# A nanobody against a calcium-binding protein from Pasteurella multocida

The starting design is a 125-residue nanobody that rests all three CDR loops on a mostly helical stretch of its target, a calcium-binding protein from Pasteurella multocida. Every structure and binding effect described here is predicted, and none comes from a measurement.

Target sequence: HQAWGSIFEGGRGNDVMRGGLGADTYIFSKGHGQDRIYEDASSIAEEDIIRFVDIYTPEILWFSRKGEHLMISNLDTSDSVIVNNWYRHRDYQIERIELANGQSINQQQLDKLVSSMAAFETQYVNDASELPREAMKEYISMLAVNNYYV

Starting design: QVQLVESGGGVVQPGRSLRLSCAASGSISNIVLMGWYRQAPGKQRELVASILVGVGLTNYADSVKGRFTISRDNSKNTMYLQMNSLKPEDTAVYYCYARAFLKDSDGDWEFYKYWGQGTQVTVSS

Predicted structure:
């Protein structure tokens, strides 16, 4: 195969990344800011990947649904990644999220985490924006999120 | 403000079953998670099983998967651990555990930890 897929690096600043044909890899390092990924619906059979190169533990990631989008938030920084239209069609989804410790999570297990994190946001507080980061980290520890990663 | 009372421990032969119960009282509407920990002589306390209140998500230690089942009766605020196919290595003091999410006196949301007194489970011939 010639030139299948692309490798994107977020860098600093708020970036917009648009995946094309083939398997795309989106690489993020600490301080990347608030980035947005647009996947191309024409790449149904390809394995697209988000790779966090300096996140060594899953316990600092918060996953949330924002309208039709998936938002991945780093609780230790102000960094975030929005995957545009994740919930409109599976073709807009990323198949795997990889951490620096060699662990990864697929979209089926990710959906379970999103649901559990949303339940905390809505069942126990009136306004999820009022949640302290330390409480969010503590809830993540109760989810035993390592069991969702391979 | 949460009290946890365990029951159901005892001495059983290998291969038999026991059912532990944990009754919760007090600020029970704020309990986010309930679970069981165990501590065998000379070992660190370890998680056995947990259940998230509301969503019902369960987690199990690898050593008990397929043999133990955690469940909760919302109407009685009671959690259960069904322990099947017991082995001598399951011998331990079993502690009921809860995490509650409450506002403190300043109005800030805080997590609180609550433990039961423990109940002995002994598996021996």

Numbering is sequential along each chain, with no antibody scheme. In CDR1, V32 lies against target Y124 and Y139, and L33 against M142. In CDR2, L52 meets target L143, and L57 meets Y148.

In CDR3, R99 forms a salt bridge with target E138 and touches M142. Binder F101 contacts target F120, Y124, L131 and A135; binder W109 covers target Y124 and V125; and binder F111 sits against target F120, A135, E138 and M142.

## CDR1 and the target helices

Q: Is the predicted effect of L33→F on affinity enhancing, neutral or detrimental?

A: Enhancing. The binder's new ring keeps leucine's contact with target M142 and also reaches V145, probably covering this nonpolar patch more fully. Binder S50 gains a hydrogen bond to target N146, and binder L52 adds contacts with target Y139 and Y148. F33 is carried forward.

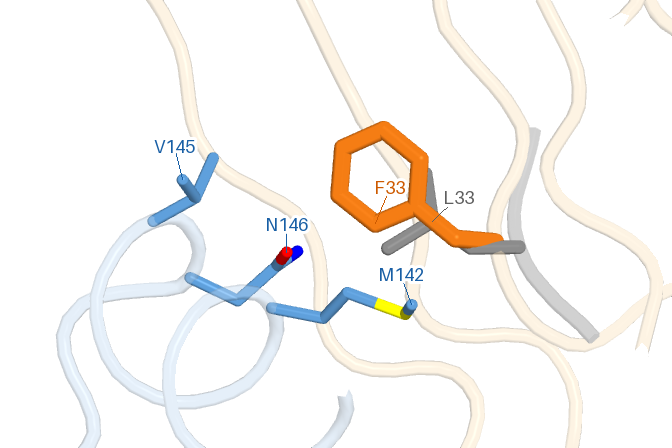
L33→F, with the old side chain in gray, the new one in orange, and target M142, V145 and N146 in blue. Throughout, dashed lines are the polar contacts of just the one model drawn; only those that persist from model to model count as bonds in the text.

Q: Does I31→R/L52→Y/F111→L impair binding to the target?

A: Yes, predicted binding is severely impaired. In the best design so far, the binder's I31 backbone hydrogen-bonds to target Y124, while binder L52 and F111 both touch target Y139. The variant has no reliable placement, so the loss cannot be traced to any one replacement.

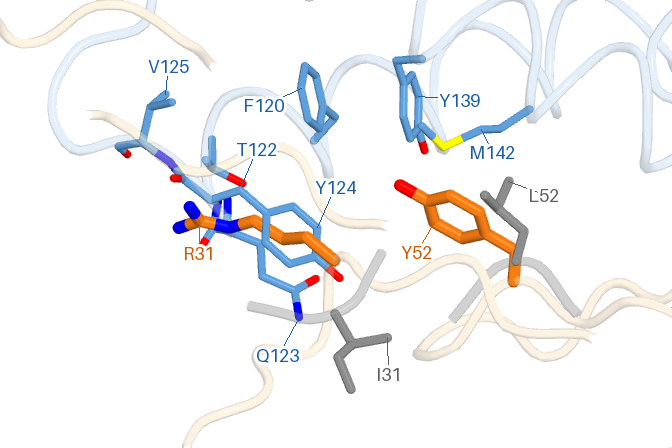
L52→Y and I31→R laid onto the earlier pose, near target F120, Y124, Y139 and M142.

Q: What is your verdict on V32→Y: a help, a hindrance or neither?

A: A large hindrance, by prediction. Binder V32 fits against target Y124 and Y139, whereas the tyrosine design finds no convincing pose. There may be too little room beside those target rings for another.

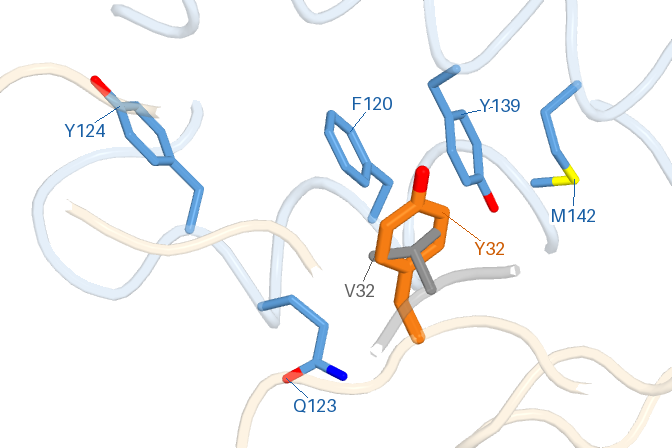
V32→Y beside target F120, Y124 and Y139.

## CDR2 and the flanking loops

Q: Does the F33→L/L52→N/F111→I design bind more tightly than the best design so far?

A: No, it is predicted to bind less tightly, and in a different pose. Binder L33 now touches target T122, and binder N52 hydrogen-bonds to T122 and the backbone of A118. Binder I111 lands on target Y124, N126 and P132. All three positions leave the surface around target Y139 and M142, and their new contacts apparently do not compensate.

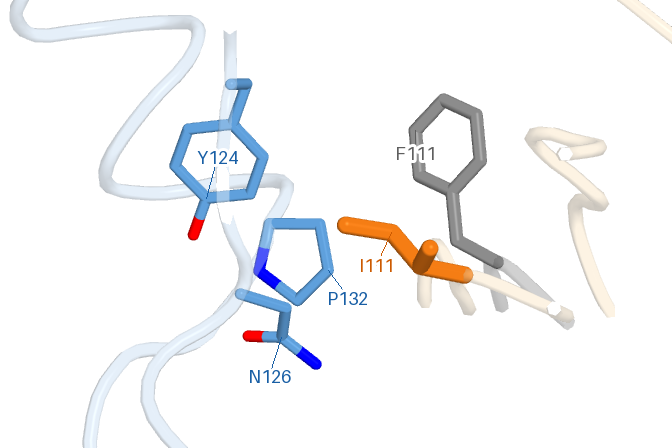
F111→I near target Y124, N126 and P132, with the old binder laid onto the new pose.

Q: Would L52→I disrupt binding to the target?

A: Yes, modelled binding weakens. Binder L52 touches target Y139, L143 and Y148. Isoleucine keeps L143 but trades both tyrosines for M142 and N146. The two side chains are equal in size and both nonpolar, so the position of the branch probably matters.

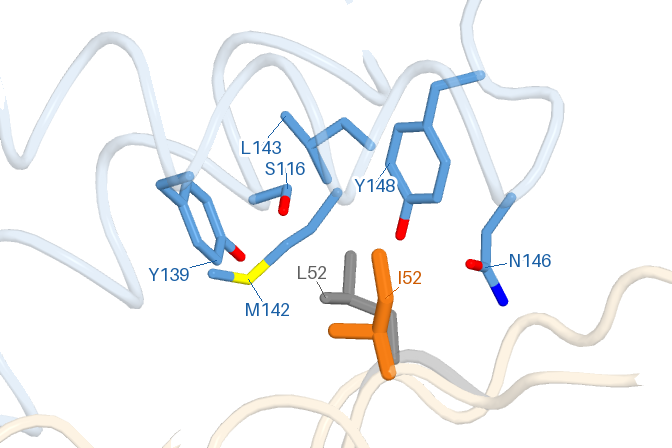
L52→I among target Y139, M142, L143, N146 and Y148.

## Side chains of CDR3 and CDR1

Q: Does F111→I leave the target bound more firmly than the best design so far does?

A: No, far less firmly in the prediction. Binder F111 spans target F120, A135, E138, Y139 and M142, and with isoleucine no dependable complex emerges. A shorter, branched side chain probably cannot bridge that surface.

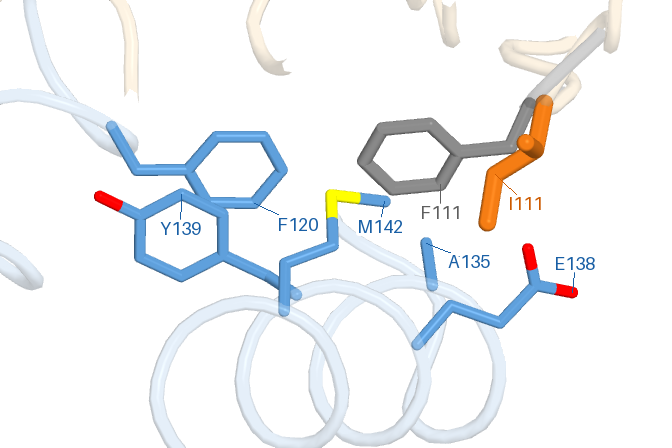
F111→I laid onto the earlier pose, among target F120, A135, E138, Y139 and M142.

Q: How would you classify the computed effect of W109→Y on affinity: enhancing, neutral or detrimental?

A: About neutral. The binder's smaller ring keeps its contact with target V125 and loses the one with Y124, which suggests that the latter adds little at this position. The best design so far retains W109.

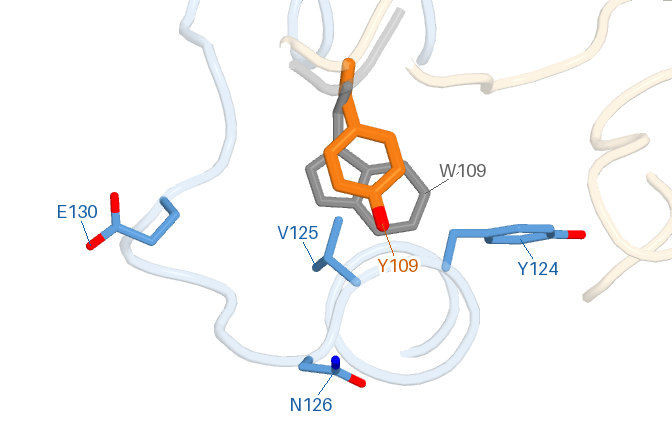
W109→Y near target Y124, V125, N126 and E130.

Q: Does N30→W impair binding?

A: Yes, predicted binding is greatly impaired. Binder N30 only grazes target Y124, yet the tryptophan design cannot be placed with confidence. Its bulk may disturb the loop, but so slight a contact does not explain the loss.

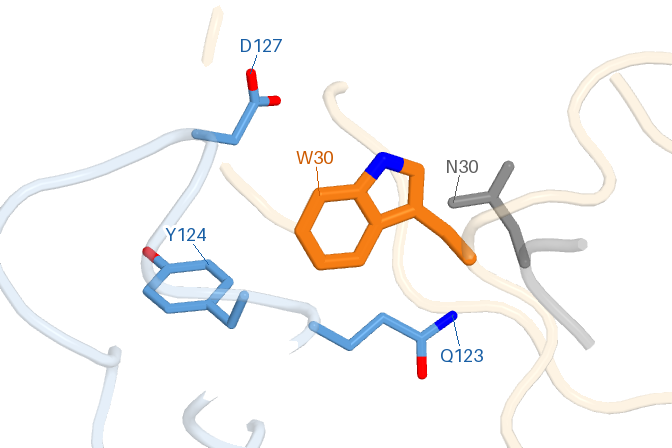
N30→W near target Q123, Y124 and D127.

Q: Would you call F33→I a help, a hindrance or neither?

A: A major hindrance to computed binding. Binder F33 covers target M142 and V145, while isoleucine yields no trustworthy pose. Leucine is accommodated here in the starting design, so branching next to the backbone may add to the cost of losing the ring.

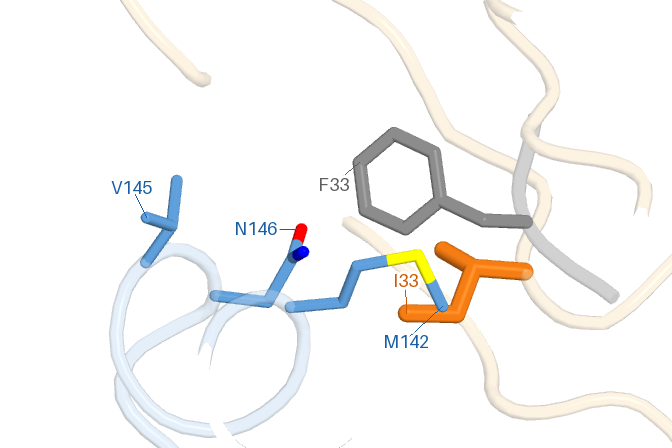
F33→I beside target M142, V145 and N146.

## The surface around target F120

Q: Does the F101→N design bind more tightly than the best design so far?

A: No, it is expected to bind far less tightly. Binder F101 lies against target F120, V125, L131 and A135, all nonpolar. Asparagine leaves the pose uncertain, plausibly because its amide would give up water without finding hydrogen-bond partners.

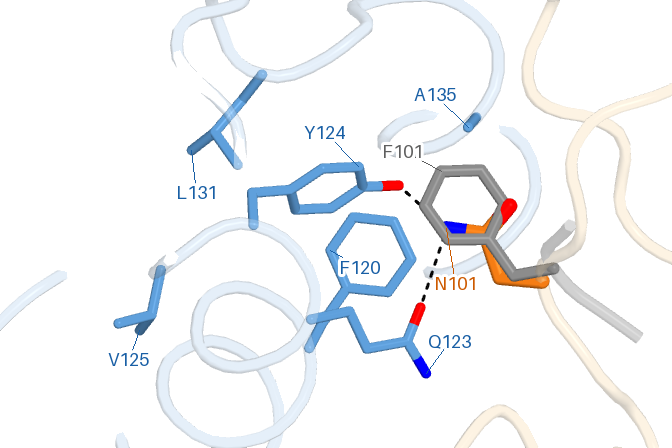
F101→N among target F120, V125, L131 and A135.

Q: Would L52→H/V53→T/F111→L disrupt binding?

A: Yes, predicted binding is badly disrupted. Beforehand, binder L52 and F111 make broad, largely nonpolar contacts, and binder V53 just brushes target Y124. Afterwards there is no clear docking arrangement. Either a more polar CDR2 or the missing ring could contribute, and this design cannot separate them.

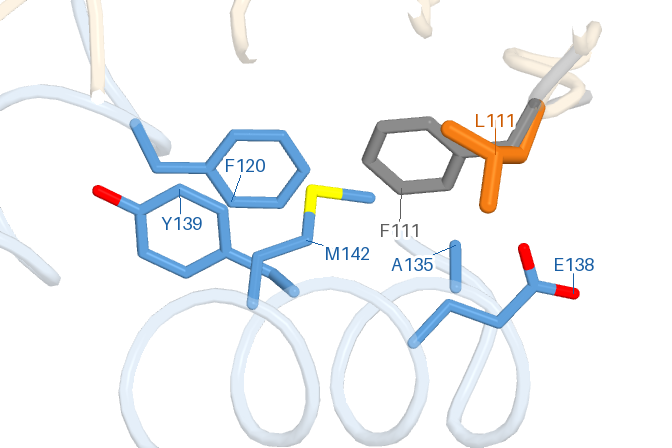
F111→L laid onto the earlier pose, near target F120, A135, E138, Y139 and M142.

Q: Is the target held more firmly with F101→E than by the best design so far?

A: No, far less firmly by computation, and without a credible pose. Glutamate would bring a charge to the nonpolar target patch of F120, V125, L131 and A135 that binder F101 occupies. As with asparagine, burying a polar group is the likely cost.

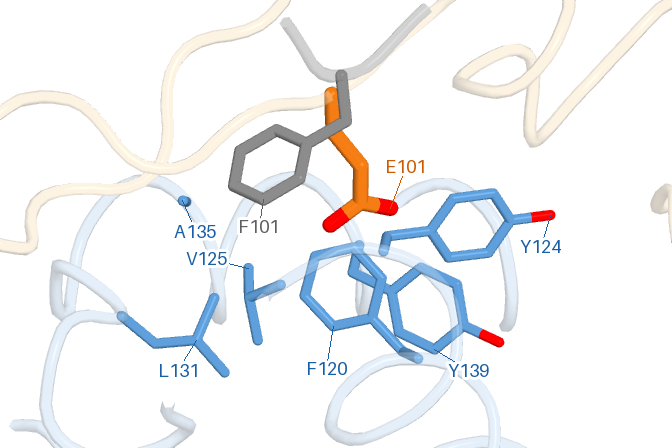
F101→E laid onto the earlier pose, among target F120, V125, L131 and A135.

Q: Is F101→L enhancing, neutral or detrimental for predicted affinity?

A: Enhancing. Of the ring's target partners, leucine keeps only F120, but contacts appear elsewhere. Binder V32 reaches target F120, the binder's G54 backbone hydrogen-bonds to target Y124, and binder W109 hydrogen-bonds to target E130. A smaller side chain that remains nonpolar may let the surrounding loops settle closer. L101 is carried forward with F33.

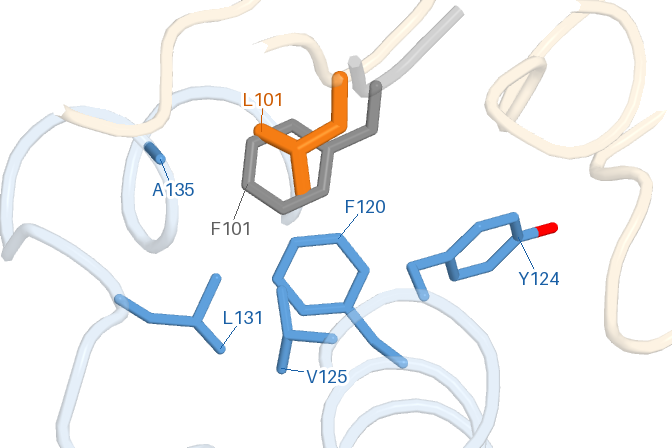
F101→L among target F120, Y124, V125, L131 and A135.

## The surface around target E130 and E138

Q: Does K103→R/W109→I/F111→Y impair binding?

A: No, it improves predicted binding. Binder K103 has no steady partner, whereas R103 forms a salt bridge with target E130. Binder I109 keeps tryptophan's contacts with target V125, E130 and P132, though not its hydrogen bond. Binder Y111 leaves target F120, Y139 and M142 to lie along P132, E134, A135 and E138, hydrogen-bonding to E138.

The pose shifts as well. Binder F33 trades target V145 for E138 and Y139, and binder L57 gains target M142. Binder V32 loses target Y139, and binder S50 loses its bond to target N146. Better pairing with the target's glutamates may explain the gain, but no single replacement can take the credit. All three are carried forward.

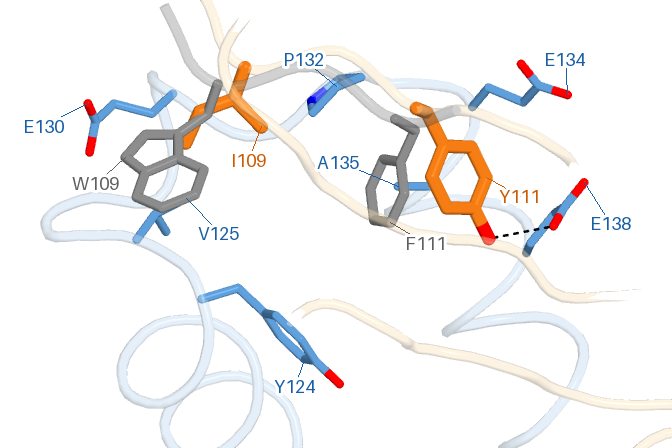
F111→Y and W109→I near target V125, E130, P132 and E138, with the old binder laid onto the new pose.

Q: And your verdict on F33→Y: help, hindrance or neither?

A: A hindrance to modelled binding. Binder F33 rests against target E138, Y139 and M142. Tyrosine still touches E138 and M142 and hydrogen-bonds to the backbone of E138 and Y139, but no longer nestles against Y139. The new bonds may not repay the cost of burying a hydroxyl.

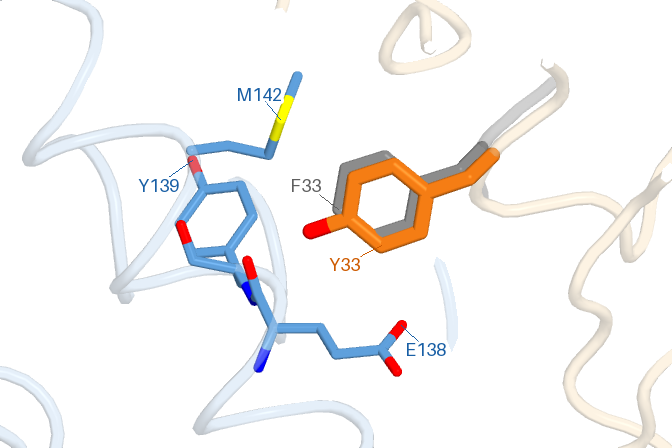
F33→Y beside target E138, Y139 and M142.

## The whole interface

The best design overall carries L33→F/F101→L/K103→R/W109→I/F111→Y. It is predicted to bind far better than the starting design, and its interface is modelled with confidence.

Final design: QVQLVESGGGVVQPGRSLRLSCAASGSISNIVFMGWYRQAPGKQRELVASILVGVGLTNYADSVKGRFTISRDNSKNTMYLQMNSLKPEDTAVYYCYARALLRDSDGDIEYYKYWGQGTQVTVSS

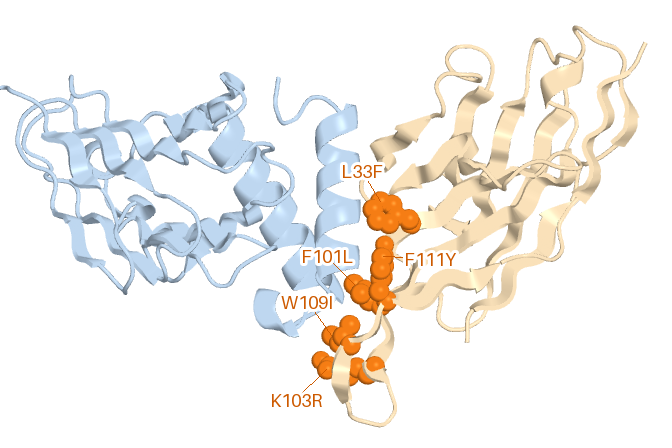
The final complex, with the target in pale blue, the binder in pale orange and the side chains that differ from the start as orange spheres.

The predictions favor a binder with closely fitted nonpolar side chains: V32 and L101 against target F120 and Y124, F33 and L52 against target Y139, and L57 against target M142 and Y148. Phenylalanine is the best residue tried at binder position 33, and leucine at 52 and 101. Position 109 is more permissive, accepting tyrosine or, alongside other replacements, isoleucine.

The favored design also gives the target's acidic residues polar partners. Binder R99 pairs with target E134 and E138, binder R103 with target E130, and binder Y111 keeps an aromatic ring while hydrogen-bonding to target E138. Backbone hydrogen bonds join binder I31 and T58 to target Y124 and N146, respectively.

The predictions argue against bulky rings at binder positions 30 and 32, isoleucine at 33, 52 or 111, tyrosine at 33, and polar or charged side chains at 101.